# Minibinder variants against a Methanocella DUF2551 protein

The target was a DUF2551 domain-containing protein from Methanocella.

Target sequence: MVLVRIKDYLSRDKDGRRRAVLEMFLENGPYETKDIDDRLREKNFDVKNKGTPAMVGLMGSKTGILSVDVTGDHNVYSIKEKYKHLVREALRETENA

Starting binder sequence: MKKKRNRNLSKKRKRKLIDFLEGMIEEFAEDDDEEAVERVKELIKKLENGNEKEAIEEFIEHFLPYEGFKKEFKRIMIKGA

The two are predicted to dock like this:
């Protein structure tokens, strides 16, 4: 079940960066890895120059929620429209209370 | 100079691949997946030791279900898919 996979992915989020990236993808898209890096740095995460492709690669592999456009010079990522409501639900259900 | 049918990866491409694999180690460590961490570490060792064809074959064999990793790997190796 996609919702369960999103919640499990978020349950491993030690510093909140997985949550931050999912929230970013809900705003608008699509985004390159540079856009993700910039947003994470804006939120004061320690962003390694090389970590983001592996992060979104695991996110997409574990959850199945990402659309990836590989036709350009850089991969471009977005949440598949049909799963956006599940991402919103998972973020609400994993929010610290 | 030894001539081979297969050439080693360029230094730039090899560095990009190792950087990606190091990112994979961190993501798998976040998931507490120690087996995957150790497997990726072995791939890096093979790349550093010049066993590049073997490392590529083993990446594909073990990480095929990880479609997102496969896509980024292809981008690194082919410069856009």
């Amino acid at each position: 079940m996609v919702l369960v996979r999103i919640k499990d992915y978020l349950s491993r989020d030690k510093d909140g960066r997985r949550r931050a990236v999912l929230e970013m993808f809900l705003e608008n898209g699509p985004y390159e890895t540079k856009d993700i890096d910039d947003r994470l740095r804006e939120k004061n995460f320690d962003v390694k120059n090389k970590g983001t492709p592996a992060m979104v690669g695991l996110m997409g592999s574990k959850t199945g929620i990402l659309s990836v456009d590989v036709t350009g010079d850089h991969n471009v990522y977005s949440i598949k429209e049909k799963y956006k409501h599940l991402v919103r639900e998972a973020l609400r259900e994993t929010e610290n209370a | 100079m030894k001539k081979k049918r297969n050439r080693n990866l360029s230094k730039k491409r090899k560095r990009k691949l190792i950087d990606f694999l190091e990112g994979m180690i961190e993501e798998f460590a976040e998931d507490d997946d120690e087996e995957a961490v150790e497997r990726v570490k072995e791939l890096i060792k093979k790349l550093e030791n010049g066993n590049e064809k073997e490392a590529i074959e083993e990446f594909i064999e073990h990480f095929l279900p990880y479609e997102g990793f496969k896509k980024e790997f292809k981008r690194i190796m082919i410069k856009g898919a």

All structures and outcomes here were computed rather than measured, and real binding may differ.

## The first helix and the target's Arg18 and Ala54

For the binder carrying Asp19→Glu and Asp31→Trp, predicted association was strongly disfavored relative to the starting design, which remained the current lead. Glu19 kept the contact with target Lys50 and added Asn49. Trp31 spread over target Asp8, Tyr9, Arg12, Leu58 and Lys62, but gave up the aspartate's salt bridges to Arg18 and Lys62. Binder residues 67 and 68 also lost backbone hydrogen bonds to target Ser61. The added bulk may have been a poor trade for charge pairing.

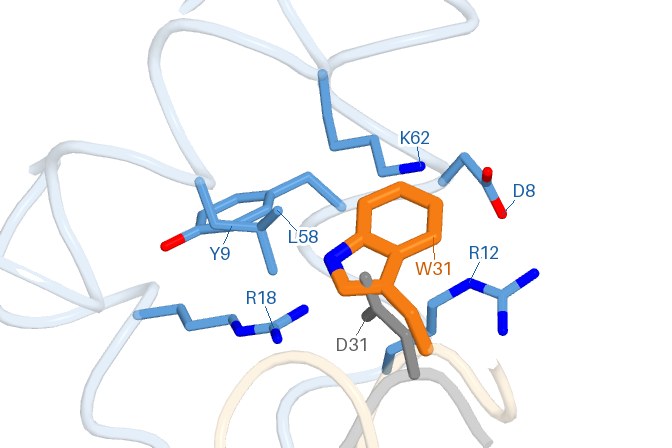
Asp31→Trp near target Tyr9, Arg12, Arg18, Leu58 and Lys62, with the old side chain gray, the new one orange and target residues blue. Throughout, dashed lines are the polar contacts of just the one model drawn; the text goes by what most predictions agree on, which may be fewer bonds.

After Glu27→Asp and Lys71→Gln, the binder was predicted to hold the target far more loosely than the current lead. Glu27, in the first helix, had formed a salt bridge with target Arg18 while lying against Ala54, Met55 and Leu58. Lys71, in the fourth helix, had only grazed target Val68. The shorter acid may have fitted less well, but the variant had no reliable pose to inspect.

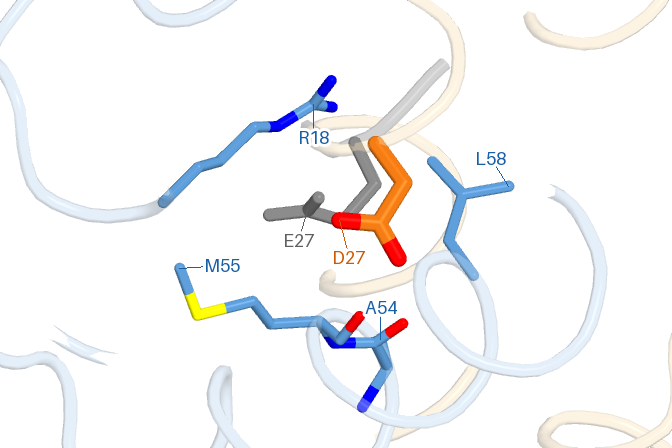
Glu27→Asp, laid onto the earlier design's pose, beside target Arg18, Ala54, Met55 and Leu58.

Next came Glu27→Leu with Phe69→Glu, which badly hurt predicted binding. Again the placement was too uncertain to read contacts from. Leucine could not pair with target Arg18, and Glu69 put a charge where the fourth helix's phenyl ring had covered target Ala54, Gly57 and Leu58. Either mismatch could have been responsible.

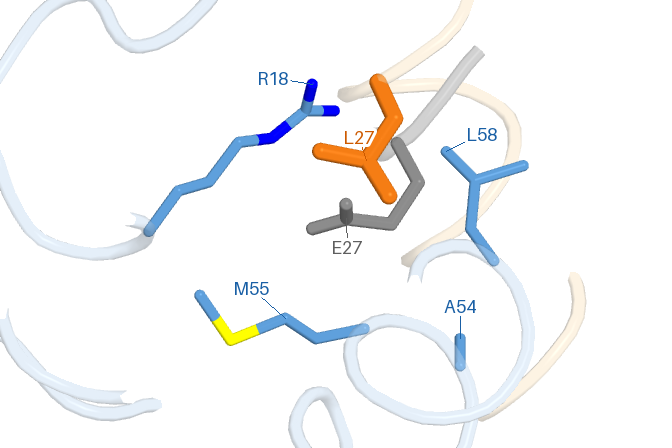
Glu27→Leu, overlaid on the earlier design's pose, with target Arg18, Ala54, Met55 and Leu58.

The binder bearing Phe20→Met and Ala81→Glu was expected to engage the target much less tightly than the current lead. Phe20 had rested on target Pro53 and Ala54, while the terminal Ala81 had no steady partner. Losing the ring was a plausible cause, although no dependable pose emerged to support it.

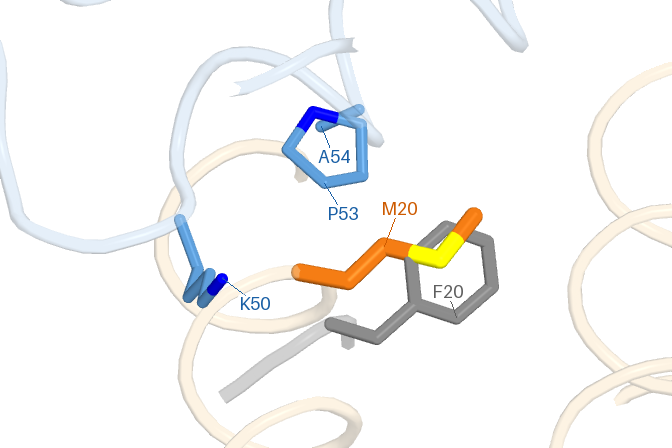
Phe20→Met near target Lys50, Pro53 and Ala54.

## The basic patch and the fourth helix

Against the target, the variant with Glu30→Met and Arg75→Gln was predicted to perform better, and it became the current lead. Glu30 had lain against target Arg12, Lys14 and Arg18, but also close to the like charges of Asp13 and Asp15. Met30 kept the packing without that repulsion, at the price of a hydrogen bond to the Lys14 backbone. Gln75 preserved the arginine's hydrogen bond to the backbone of target Asp73, and binder Glu72 gained one to target Tyr77. Relief of repulsion seemed a likely benefit, though neither change was tested alone.

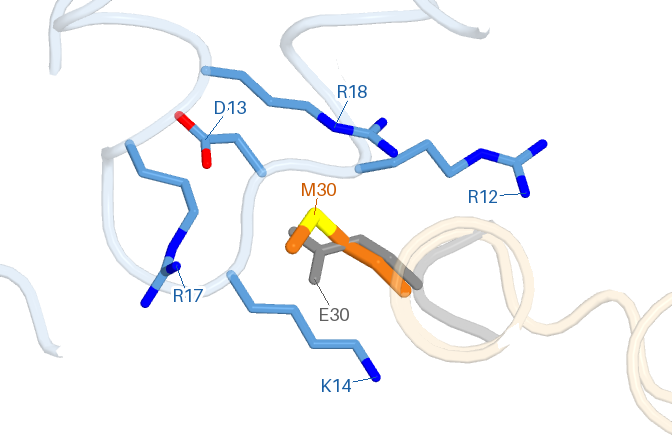
Glu30→Met among target Arg12, Asp13, Lys14, Arg17 and Arg18.

With Phe69→Ala, modelled association was disfavored relative to the current lead. Ala69 still touched target Leu58 and made a backbone hydrogen bond to Ser61, but no longer covered Ala54 or Gly57. Binder Met24 and Phe28 picked up contacts with target Leu58, apparently without compensating. A methyl group was probably too small for this nonpolar surface.

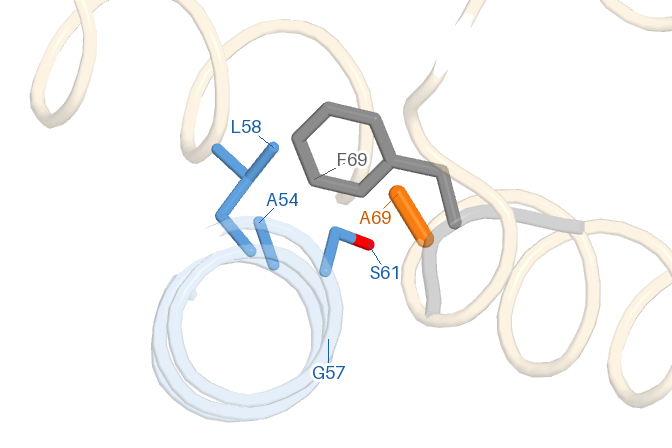
Phe69→Ala facing target Ala54, Gly57, Leu58 and Ser61.

After Lys71→Ala, the binder was expected to hold on more tightly, and this variant took over as the current lead. Ala71 retained the contact with target Val68 and added a backbone hydrogen bond to Asn75. Binder Glu72 now packed against target Tyr77, and binder Phe28 against target Leu58. A small, helix-favoring residue may have let the fourth helix settle closer.

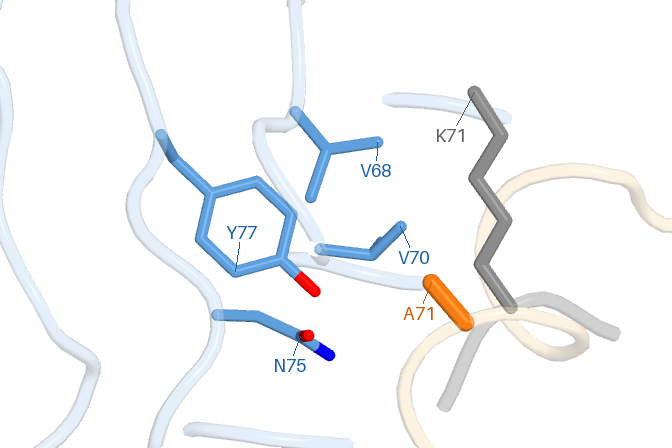
Lys71→Ala beside target Val68, Val70, Asn75 and Tyr77.

## The first helix and the loop that follows it

Turning to Glu27→Asp with Met30→Ala, the pair was computed to weaken binding greatly. Asp27 kept the salt bridge to target Arg18 and the contacts with Met55 and Leu58, but lost Ala54, as did binder Phe69. Ala30 scarcely reached target Arg12, Lys14 and Arg18. Keeping the charge pair was evidently not enough when both side chains were shortened.

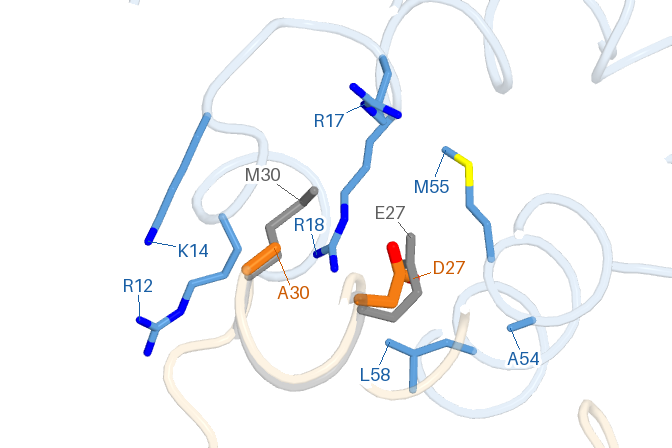
Glu27→Asp and Met30→Ala with target Arg12, Lys14, Arg18, Ala54, Met55 and Leu58.

The binder bearing Phe20→Tyr and Asp32→Arg was predicted to engage the target less tightly than the current lead. Tyr20 sat on target Pro53 and Ala54 as phenylalanine had. In the binder's loop, however, Asp32 had formed salt bridges with target Arg12 and Lys14, and Arg32 replaced them with a like charge near Arg12. That reversal looked the likelier cause.

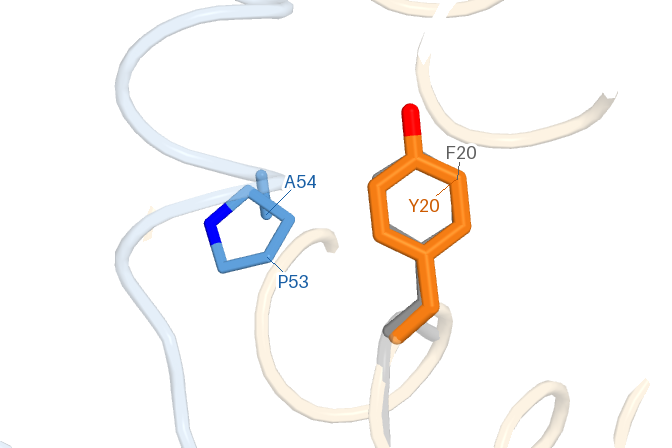
Phe20→Tyr against target Pro53 and Ala54.

The variant with Glu27→Thr and Ala29→Pro performed far worse than the current lead in the predictions. Thr27 touched target Met55 and Leu58 but lost Ala54 and the Arg18 salt bridge. Pro29, like alanine, only brushed target Lys14. Proline lacks a backbone NH and may have distorted the helix, perhaps explaining why binder Asp31 lost its backbone hydrogen bond to target Arg12.

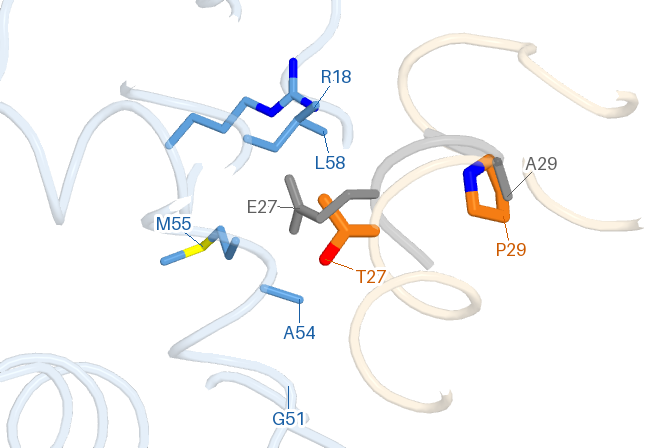
Glu27→Thr and Ala29→Pro near target Arg18, Gly51, Ala54, Met55 and Leu58.

## Around the target helix from Pro53 to Lys62

For the binder carrying Gly68→Ser, predicted association was strongly disfavored relative to the current lead. Gly68, near the start of the fourth helix, had made a backbone hydrogen bond to target Ser61. Ser68 lost it and pressed against Gly57, while binder Phe69 came away from target Ala54. There may have been too little room for a side chain next to that ring.

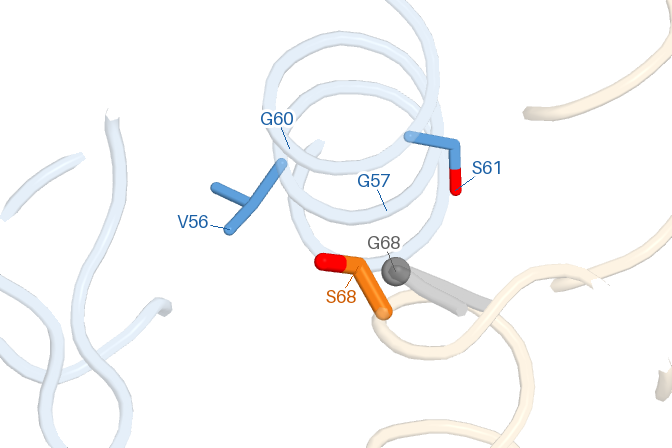
Gly68→Ser facing target Val56, Gly57, Gly60 and Ser61.

After Phe20→Met and Phe28→Lys, the modelled hold on the target was much looser than the current lead's. Met20 touched target Ala54 but not Pro53. Lys28 still met target Leu58, bringing a charge to a nonpolar contact. Binder Glu27 also lost target Ala54, and binder Gly68 its bond to target Ser61, suggesting that removing both rings disturbed the wider fit.

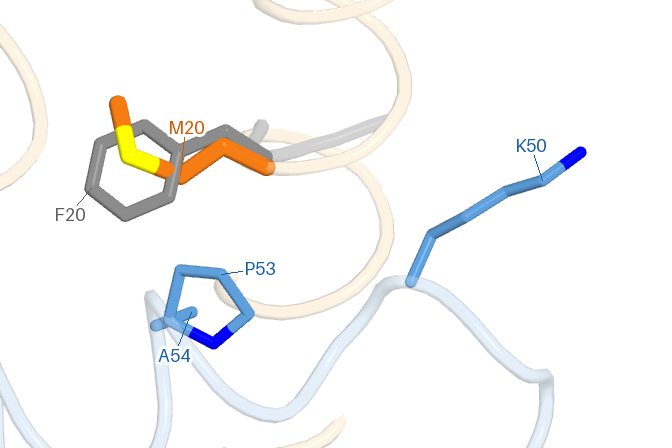
Phe20→Met alongside target Lys50, Pro53 and Ala54.

Ile25→Val left predicted binding about the same, and the current lead was kept. Neither residue at this first-helix position touched the target steadily. Elsewhere, binder Asp31 gained a salt bridge to target Lys62, binder Gln75 bonded to the target's Asn75 backbone, and binder Ala71 left target Val68, with no clear net effect.

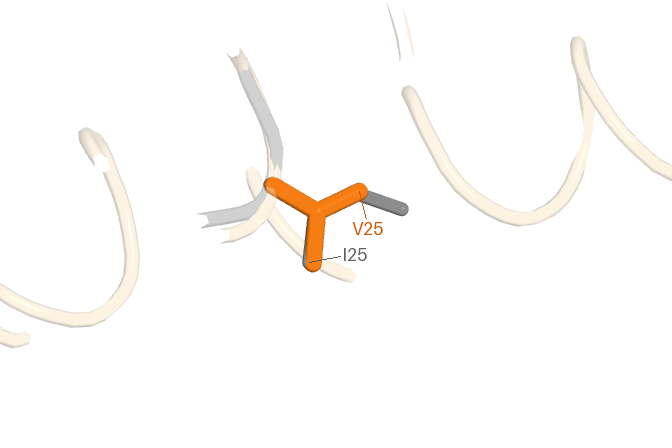
Ile25→Val, with no target residue close enough to be drawn.

The binder bearing Glu27→Gly and Glu72→Asp was expected to engage the target far less tightly than the current lead. Gly27 offered only a backbone hydrogen bond to target Arg18, with no salt bridge or packing. Asp72 kept the hydrogen bonds to target Asn75 and Tyr77 but no longer lay against Pro53 or Tyr77. Both glutamates had apparently contributed through their carbon chains as well as their tips.

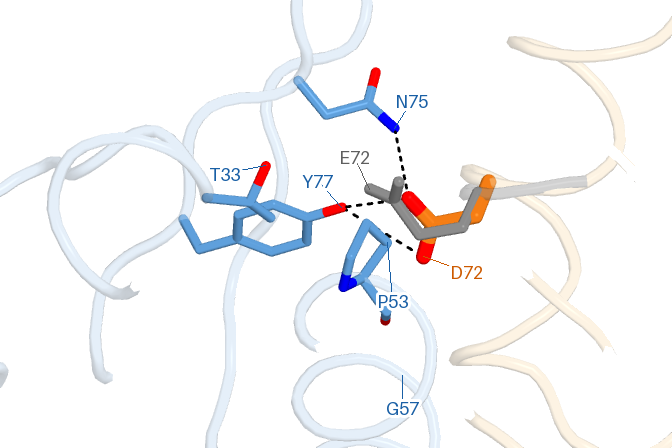
Glu72→Asp among target Thr33, Pro53, Gly57, Asn75 and Tyr77.

Against the target, the variant with Gly68→Ser and Phe69→Leu was predicted to perform better, and it became the current lead. Ser68 now nestled against target Gly57 and Gly60, hydrogen bonding to Ser61 and to the backbones of Gly57 and Ser61. Leu69 gave up target Ala54 but still covered Gly57 and Leu58, and its backbone bonded to Gly57 and Ser61. Binder Lys16 and Asp19 also gained contact with target Lys50. Since serine alone had been so costly, the smaller leucine probably allowed it to seat, though leucine was never tried by itself.

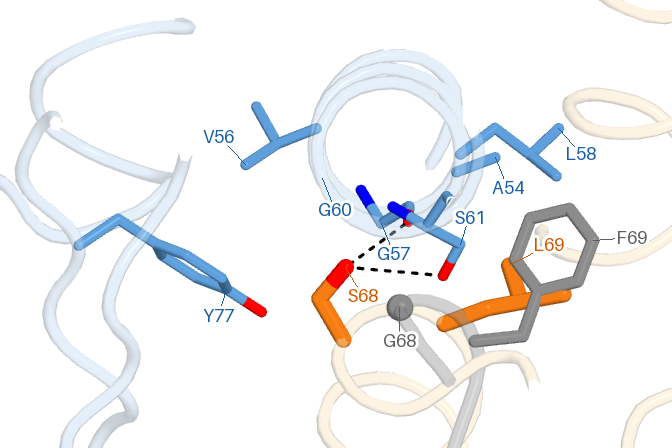
Gly68→Ser and Phe69→Leu with target Ala54, Gly57, Leu58, Gly60, Ser61 and Tyr77.

## The edges of the interface

With Arg13→Ile, computed association was strongly disfavored relative to the current lead. Neither side chain at this first-helix position had a steady target contact, although binder Lys16 lost target Lys50 and binder Phe28 lost target Lys62. The contacts did not explain so large a drop.

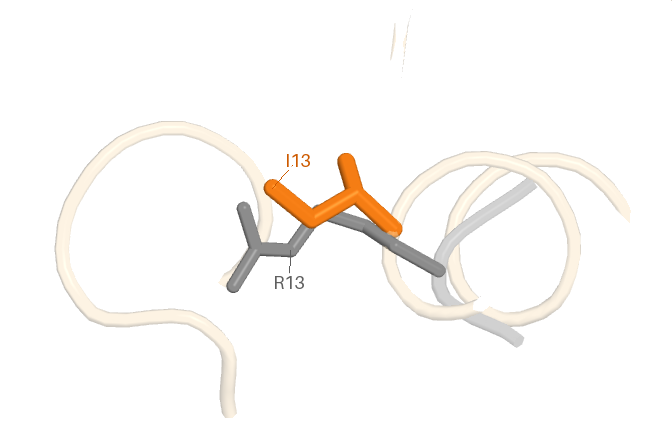
Arg13→Ile, with no target residue near enough to show.

After Met30→Ile and Glu67→Thr, the binder was predicted to hold on more loosely than the current lead. Ile30 met only target Arg12, whereas methionine had also reached Lys14 and Arg18. Glu67 had skimmed target Ser61 and Val68, and Thr67 skimmed only Ser61. The shorter reach of branched isoleucine seemed the more likely cause.

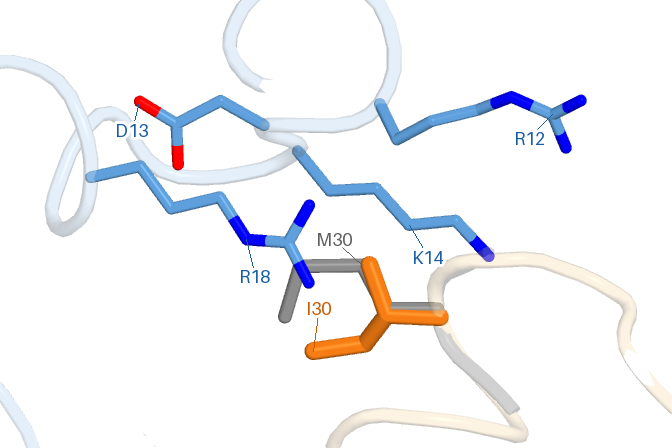
Met30→Ile near target Arg12, Asp13, Lys14 and Arg18.

## What the target favored

The best design carried Glu30→Met, Gly68→Ser, Phe69→Leu, Lys71→Ala and Arg75→Gln. It had a confidently modelled interface and was predicted to bind far better than the starting design.

Final binder sequence: MKKKRNRNLSKKRKRKLIDFLEGMIEEFAMDDDEEAVERVKELIKKLENGNEKEAIEEFIEHFLPYESLKAEFKQIMIKGA

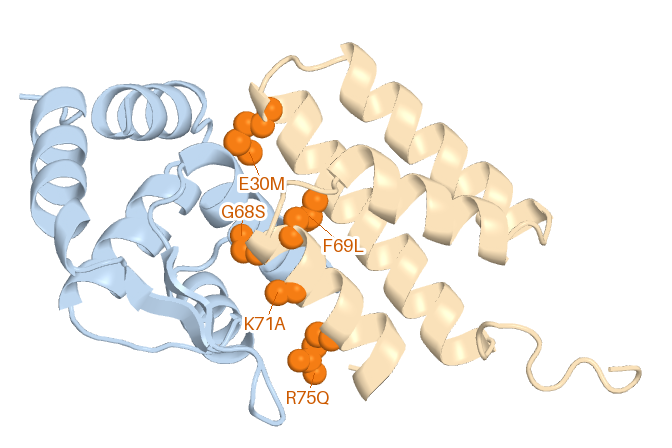
The whole final complex, with the target pale blue, the binder pale orange and the side chains that differ from the start as orange spheres.

On the binder's first helix and loop, the predictions favored acids at 27, 31 and 32, facing target Arg12, Arg18 and Lys62. Glutamate at 27 supplied both charge and packing, and every variant replacing it fared far worse, though always with a second change. Position 30, near the target's own aspartates, appeared to suit a long, neutral, unbranched side chain. Phe20 lay over target Pro53 and Ala54, while Met24 and Phe28 covered target Leu58.

On the fourth helix, the predictions favored Ser68 together with Leu69 against target Gly57 to Ser61, and a small alanine at 71. Glu72 spanned target Pro53, Asn75 and Tyr77, and Gln75 sufficed to bond with the target's Asp73 backbone.

The predictions argued against serine at 68 beside Phe69, alanine at 69 and isoleucine at 13, despite the last one's lack of direct contacts. Paired changes also cautioned against shortening side chains at 27, 30 or 72, placing proline at 29, bulk at 31 or positive charge at 32, and replacing nonpolar residues with charged ones over target Leu58.